The binder covered a largely helical surface of an AraC-type DNA-binding domain-containing protein from Vibrio, together with a loop near the target's C-terminus. Aromatic and aliphatic side chains shared this surface with several basic ones.

Target sequence: MEMNTPEAQQWKERIDSILNDAISSGEKIHMPWLVEQLAYPNRKKLERDFRRYLDTTYCEYLNKMRLHIASRMLCHENVSVKAVALSSGYQNPATFCNAFKRVFGTGPSQYRTEMIEHFHQYGCPYANGICKKKLN

Starting 85-residue minibinder: SLLDRVEVEYIGDFNMTFEEIIEAKAKQAGKTPEEIREIIEKPLKDGLTVEFHIFEFGGKPDITMIPSKKPVKNKDFDTLVVKKA

The predicted pose of the binder on its target:
Amino acid sequence: MEMNTPEAQQWKERIDSILNDAISSGEKIHMPWLVEQLAYPNRKKLERDFRRYLDTTYCEYLNKMRLHIASRMLCHENVSVKAVALSSGYQNPATFCNAFKRVFGTGPSQYRTEMIEHFHQYGCPYANGICKKKLN
Amino acid sequence: SLLDRVEVEYIGDFNMTFEEIIEAKAKQAGKTPEEIREIIEKPLKDGLTVEFHIFEFGGKPDITMIPSKKPVKNKDFDTLVVKKA
Repeated sequence: MEMNTPEAQQWKERIDSILNDAISSGEKIHMPWLVEQLAYPNRKKLERDFRRYLDTTYCEYLNKMRLHIASRMLCHENVSVKAVALSSGYQNPATFCNAFKRVFGTGPSQYRTEMIEHFHQYGCPYANGICKKKLN
Repeated sequence: SLLDRVEVEYIGDFNMTFEEIIEAKAKQAGKTPEEIREIIEKPLKDGLTVEFHIFEFGGKPDITMIPSKKPVKNKDFDTLVVKKA
């Protein structure tokens, strides 16, 4: 494992930049596309480097990124759980909810409720969106 | 100072200190570091745990603050756990 080396950090920045731009633009993200974007010789080399530099697989990394983005979106007002799932690249809200619960320990609806209640009581650590939700 | 009144636990393999996480979160939120410290301190005084999930995204740390009455076990994210000392 070569995590936290300068090479791993540079590699991760390449991956993150490409994936961030693709998610923002609604691009379909799949392994052959990523192999091409990175000018990799083949899929196996790319999968090996995910393990080498990040100690993970392509699928797990992409899922983690999507769930992170989703957790942020749930804290913004007036975004349905279904809309969050679709914007995070899930086609099936049930699959999203199961994946979210596995990682965050609670379902997306309960997570949002608990976060909104906490932020209302103790202060919002985001730019002002979620703190206004109860004023509707 | 808040640093003198907390215990921190690092889960995962990352190089951000608690103070650096506060600075990053403040920048994300368009708030001052002092405002973020207050937002962290209030739930700690009430006996809650505050977790920060760290995901470096697009070359920048993207930090989610998760307050919890129960610790959330999450092997998928680098995490800083903060509780009252």

Nothing was measured experimentally, and every structure and outcome came from computational prediction. All mutations were in the binder, and each variant was compared with its parent, the best design up to that point.

## Variant 1

D13W/D62K ranked far worse, and no reliable complex was obtained. Binder Asp13 had hydrogen-bonded to target Asn4, while binder Asp62 had engaged target His68 and Arg72. Lysine may have been repelled by that arginine, although the tryptophan could also have contributed.

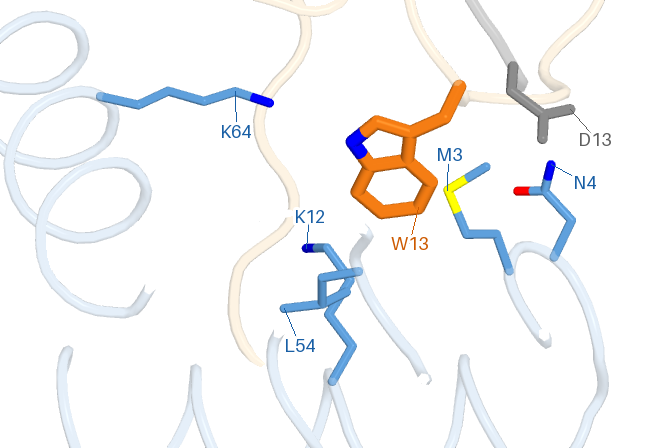
D13W near target Asn4 and Lys12, with the old side chain gray, the new one orange and target residues blue. Dashes in these pictures mark polar contacts in a single prediction; some don't hold up in repeat predictions, and the text doesn't count them.

## Variant 2

A29I/G58A was predicted to bind much more weakly and could not be placed with confidence. Binder Ala29, in helix 1, had rested against target Tyr126, and loop residue Gly58 had grazed target Asp16. Either site may have lacked room for a larger residue.

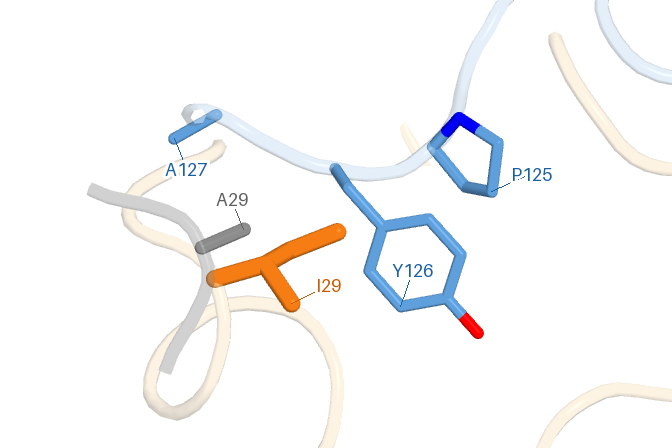
A29I beside target Pro125, Tyr126 and Ala127.

## Variant 3

F55I/P67M left the ranking essentially unchanged, and the parent was kept. In binder strand 2, isoleucine preserved phenylalanine's packing on target Lys64, Met65 and His68, suggesting that an aliphatic group could serve. In strand 3, methionine retained proline's contact with target His118 and exchanged target Met115 for Phe119 and Tyr122.

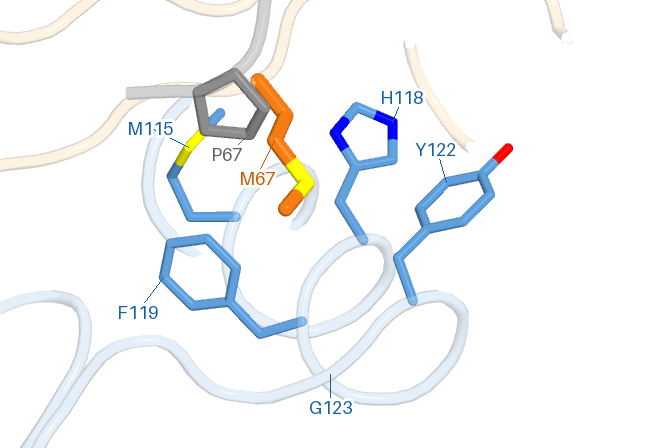
P67M among target Met115, His118, Phe119 and Tyr122.

## Variant 4

K31L/L48A/F57M ranked worse. The substitutions at binder positions 31 and 48 removed steady contact with target Pro125 and Tyr122, respectively. Binder Met57 still reached target Asn20 but lost the ring's packing on target Met65 and Ile69. Reduced nonpolar contact plausibly explained the decline.

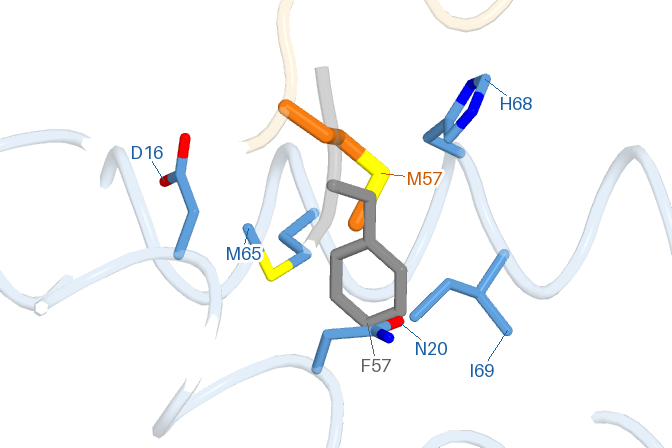
F57M near target Asn20, Met65 and Ile69.

## Variant 5

K42R/P43M/D62S was predicted to bind more tightly and became the parent. In binder helix 2, Arg42 kept lysine's packing on target Tyr122 and added a hydrogen bond to its backbone. Binder Met43 lay against target Phe119 and Tyr122, where proline had touched His118 and Tyr122. Binder Ser62 maintained the hydrogen bond to target His68 but gave up the salt bridge to Arg72. The helix contacts may have driven the gain, but no mutation was tested alone.

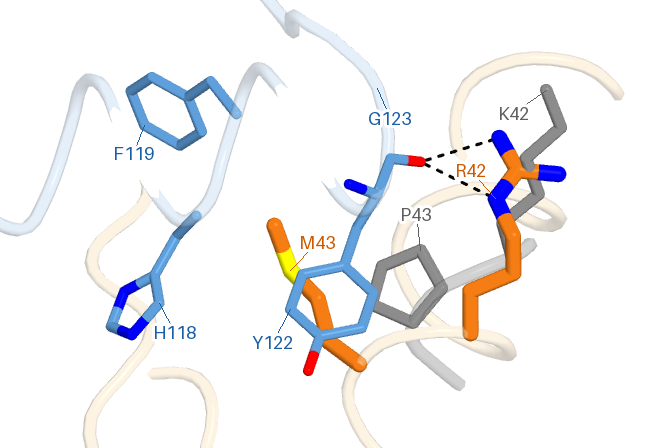
P43M and K42R beside target His118, Phe119 and Tyr122.

## Variant 6

H53F/F57M/D78P ranked much worse, with no dependable binding mode. Binder His53 had packed on target Phe104, and binder Phe57 on target Asp16, Asn20 and Met65. Binder Asp78 had made no lasting contact, but proline could have strained its loop.

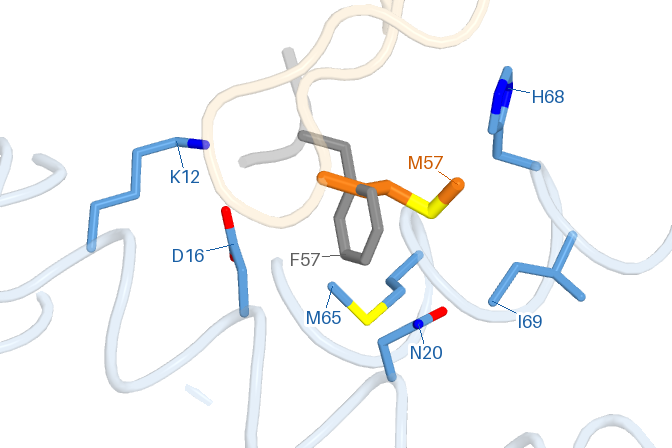
F57M near target Asp16, Asn20 and Met65.

## Variant 7

For F55L/P67A/F77T, predicted binding was far worse and the complex was uncertain. Binder Phe55 and Phe77 had both covered target Lys64 and His68, while binder Pro67 had met target Met115, His118 and Phe119. Shrinking these side chains together probably removed too much hydrophobic surface.

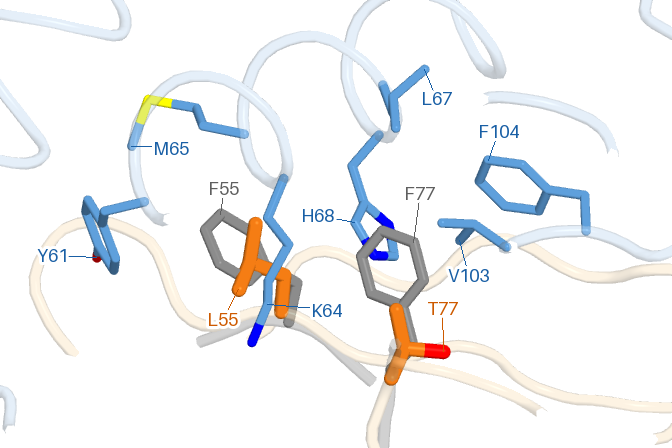
F55L and F77T around target Lys64, His68 and Val103.

## Variant 8

N74T ranked better and was carried forward. Asparagine in this binder loop had packed on target Val103 and hydrogen-bonded to its backbone, whereas threonine showed only the packing. The contacts did not explain the gain, though a branched, methyl-bearing side chain may suit a valine neighbor.

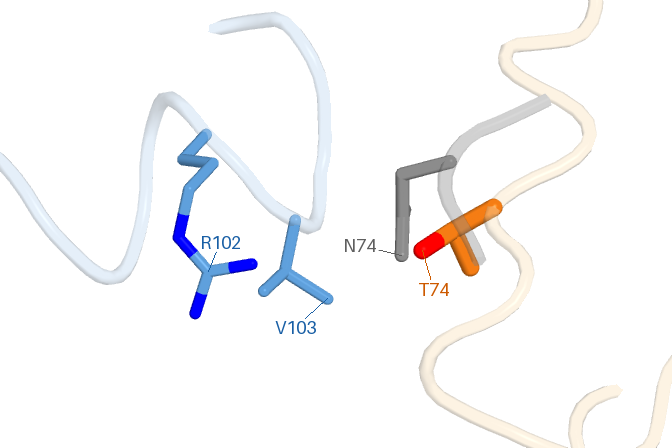
N74T beside target Arg102 and Val103.

## Variant 9

A29S/H53F/S68T was predicted to bind far worse. Binder Ser29 stayed on target Tyr126 and added a hydrogen bond to the target Pro125 backbone. Binder Phe53 packed on target Phe104 as histidine had, and position 68 lost a marginal contact with target His118. Elsewhere, binder Phe55 left target Lys64 and binder Thr74 left target Val103, hinting at a shifted interface.

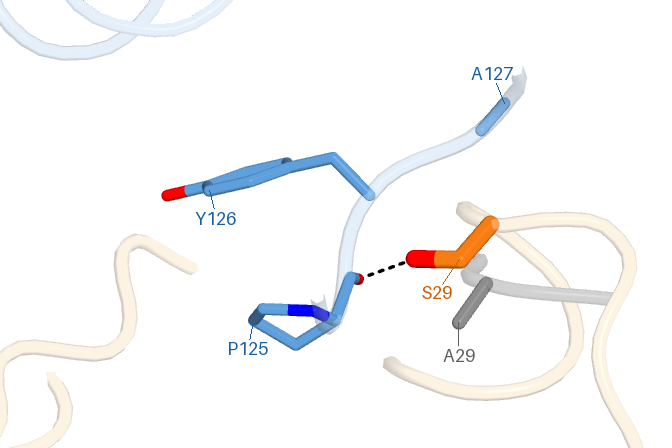
A29S beside target Pro125 and Tyr126.

## Variant 10

L48V/E56D/F77E ranked far below the parent and yielded no trustworthy arrangement. Binder Leu48 had packed on target His118 and Tyr122, and the binder Glu56 backbone had hydrogen-bonded to target Lys12. Replacing binder Phe77 put a charge where a ring had covered target Lys64, His68 and Val103, a likely but unisolated cost.

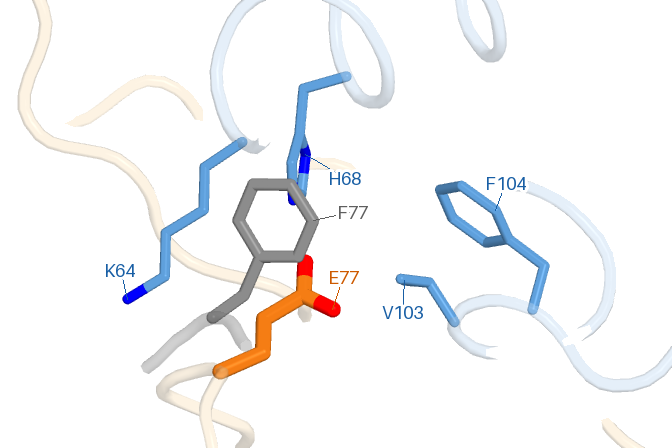
F77E near target Lys64, His68 and Val103.

## Variant 11

K25M/S62D was predicted to bind better and became the parent. In binder helix 1, methionine gave up lysine's hydrogen bond to the target Pro125 backbone but extended its packing to target Tyr126. The restored binder Asp62 again paired with target Arg72 while holding His68. Binder Thr74 also gained a hydrogen bond to the target Val103 backbone. Both mutations plausibly suited the nearby arginine, since one removed a positive charge and the other added a negative one.

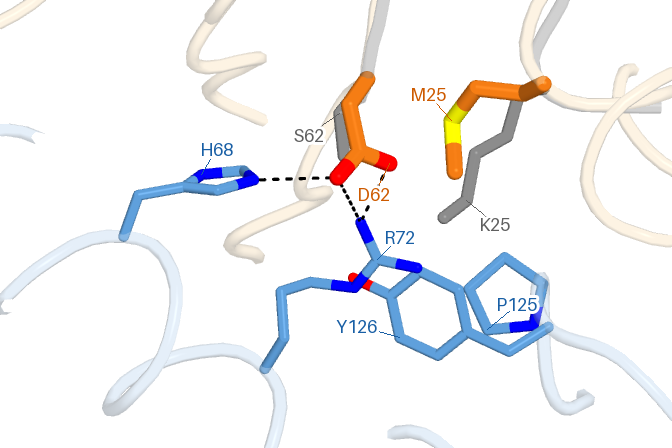
S62D and K25M with target His68, Arg72, Pro125 and Tyr126.

## Variant 12

K31E/I39Q/F77Y ranked much worse. Binder position 31, previously peripheral, gained a salt bridge to target Lys132, and position 39 moved from target Gly123 and Cys124 to Tyr122 and Gly123. Binder Tyr77 hydrogen-bonded to target His68 and touched Phe104 but lost phenylalanine's packing on Lys64, Leu67, His68 and Val103. The new polar contacts apparently did not compensate.

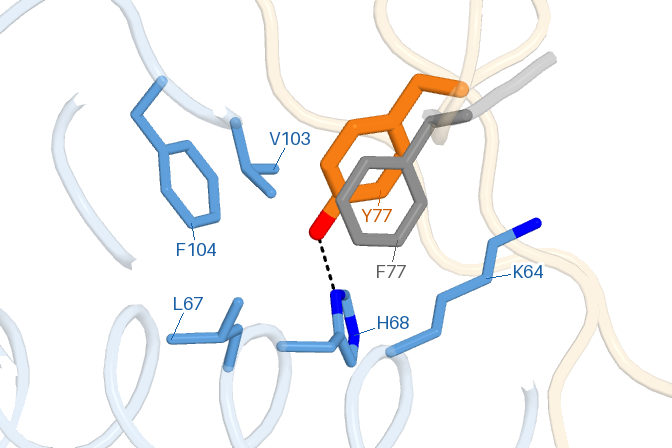
F77Y among target Lys64, Leu67, His68, Val103 and Phe104.

## Variant 13

Much weaker binding was predicted for I36W/F55E. Binder Trp36 touched target Pro125 as isoleucine had, but binder helix 1 lost packing on target Pro125 and Tyr126, perhaps through crowding. Binder Glu55 formed a salt bridge with target Lys64 in place of the ring's broad contact with Tyr61, Lys64, Met65 and His68.

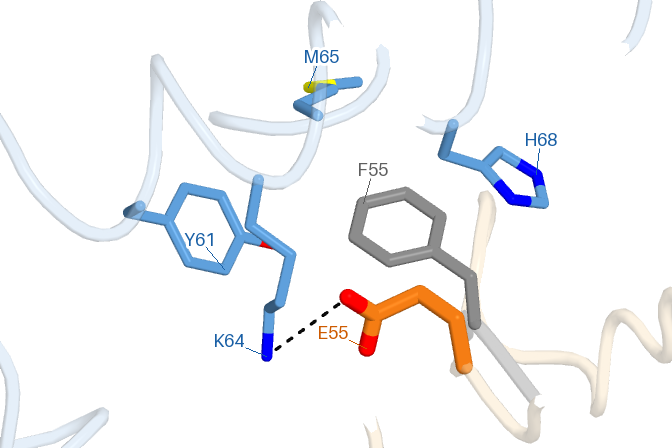
F55E facing target Tyr61, Lys64, Met65 and His68.

## Variant 14

I39M/M43R/I66F ranked far worse. Binder Met39 extended isoleucine's contacts to target Pro125. Binder Arg43 hydrogen-bonded to target His118 and the backbone of Tyr122 and Gly123, but lost methionine's contact with Phe119. Binder Phe66 retained target Met115 while losing Phe104 and Tyr111, suggesting that isoleucine fitted this hydrophobic patch better.

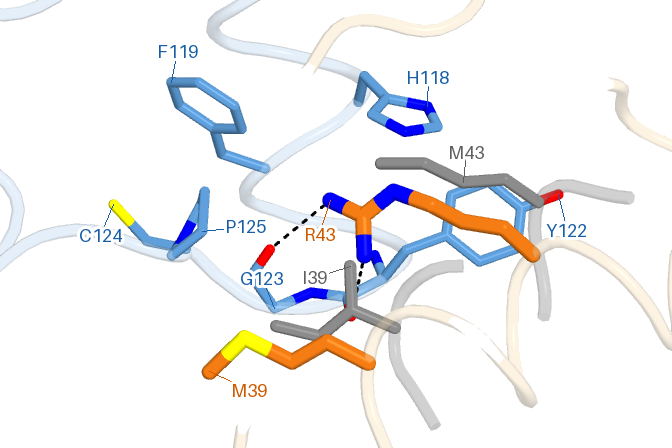
M43R and I39M along target His118, Phe119, Tyr122, Gly123 and Pro125.

## Variant 15

D76E was predicted to bind about equally well and was not retained. The longer acid in this binder loop still packed on target Val103 but no longer paired with target Arg102, so that salt bridge appeared to contribute little.

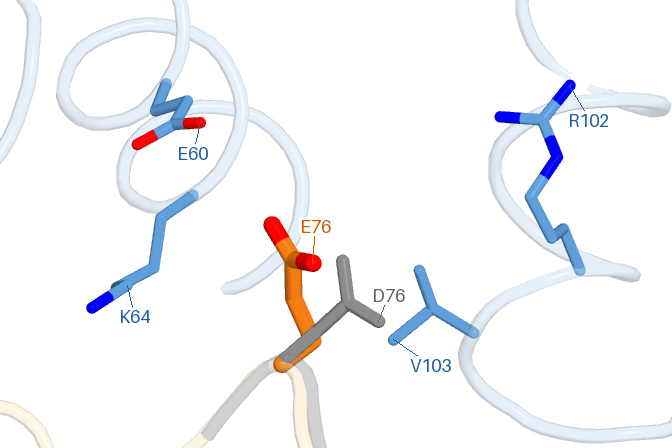
D76E near target Arg102 and Val103.

## Variant 16

L48Q alone ranked much worse. Leucine in this binder loop had packed on target His118 and Tyr122, whereas glutamine kept only Tyr122. Binder Met43 also lost target Phe119. A polar amide presumably suited these rings poorly, in keeping with a need for a sizeable nonpolar side chain.

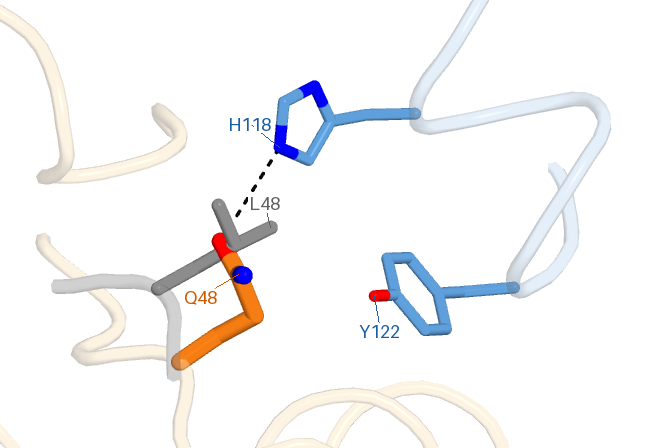
L48Q beside target His118 and Tyr122.

## Variant 17

I39T/F77M was predicted to bind far more weakly. Binder position 39 exchanged target Gly123 and Cys124 for Tyr122. Binder Met77 touched target Val103 and Phe104 but lost Lys64, Leu67 and His68, so hydrophobicity without the ring's shape may have been insufficient. Binder Met25 and Ile36 also left target Pro125.

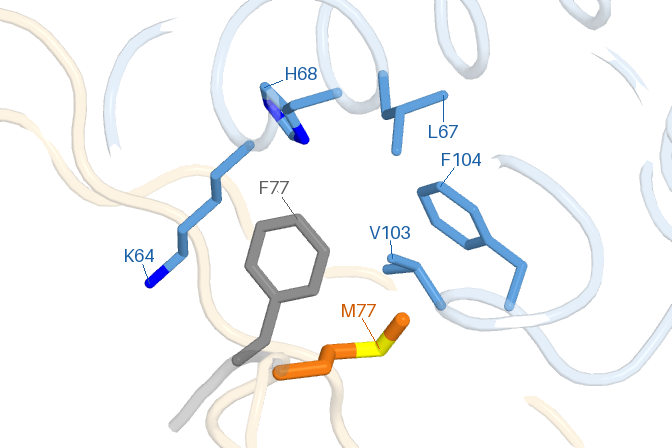
F77M among target Lys64, Leu67, His68, Val103 and Phe104.

## Variant 18

F55Q/T74N ranked worse. Binder Gln55 kept target His68 but lost phenylalanine's packing on Tyr61, Lys64 and Met65. Binder Asn74 contacted target Val103 just as threonine had, although it reversed the gain-giving mutation of variant 8. Both changes may have contributed.

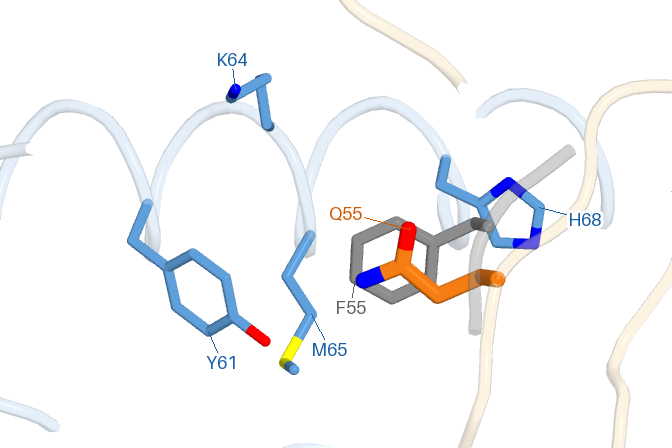
F55Q facing target Tyr61, Lys64, Met65 and His68.

## Final design and target preferences

Variant 11 was the best design overall, differing from the start by K25M/K42R/P43M/N74T. It ranked far better than the starting binder, and its interface was predicted with confidence.

Final sequence: SLLDRVEVEYIGDFNMTFEEIIEAMAKQAGKTPEEIREIIERMLKDGLTVEFHIFEFGGKPDITMIPSKKPVKTKDFDTLVVKKA

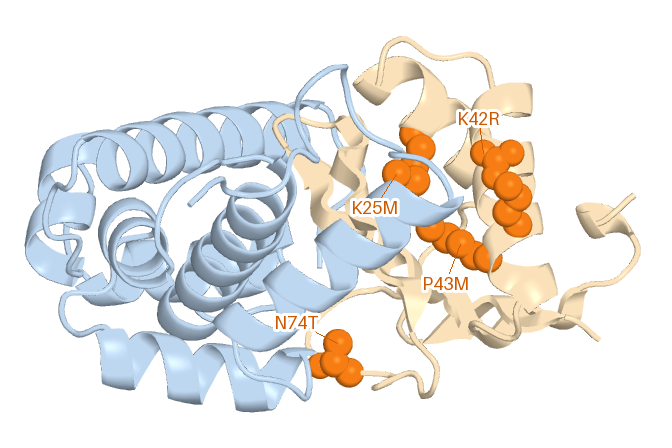
The final complex, with the target pale blue, the binder pale orange and side chains that differ from the start as orange spheres.

The predictions favored nonpolar coverage of the target surface around Lys64, His68 and Val103 by binder Phe55 and Phe77, with Phe57 alongside on target Met65. Isoleucine was tolerated at position 55 in one combination, whereas every variant that replaced Phe77 ranked far worse. Binder Ile66 suited target Phe104, Tyr111 and Met115. Binder Met43, Leu48 and Pro67 supplied nonpolar contact with the target patch formed by His118, Phe119 and Tyr122, while binder Met25, a small Ala29, Ile36 and Ile39 lined the target loop from Gly123 to Tyr126.

The favored polar residues were binder Arg42 at the target Tyr122 backbone, Asp62 at target His68 and Arg72, and Thr74 at target Val103. Only the preferences for Thr74 and Leu48 rested on single mutations. Overall, the predictions argued against polar or charged replacements at binder positions 39, 48, 55 and 77, against added bulk at 29, 36 and 66, and against trading broad packing for a new hydrogen bond or salt bridge.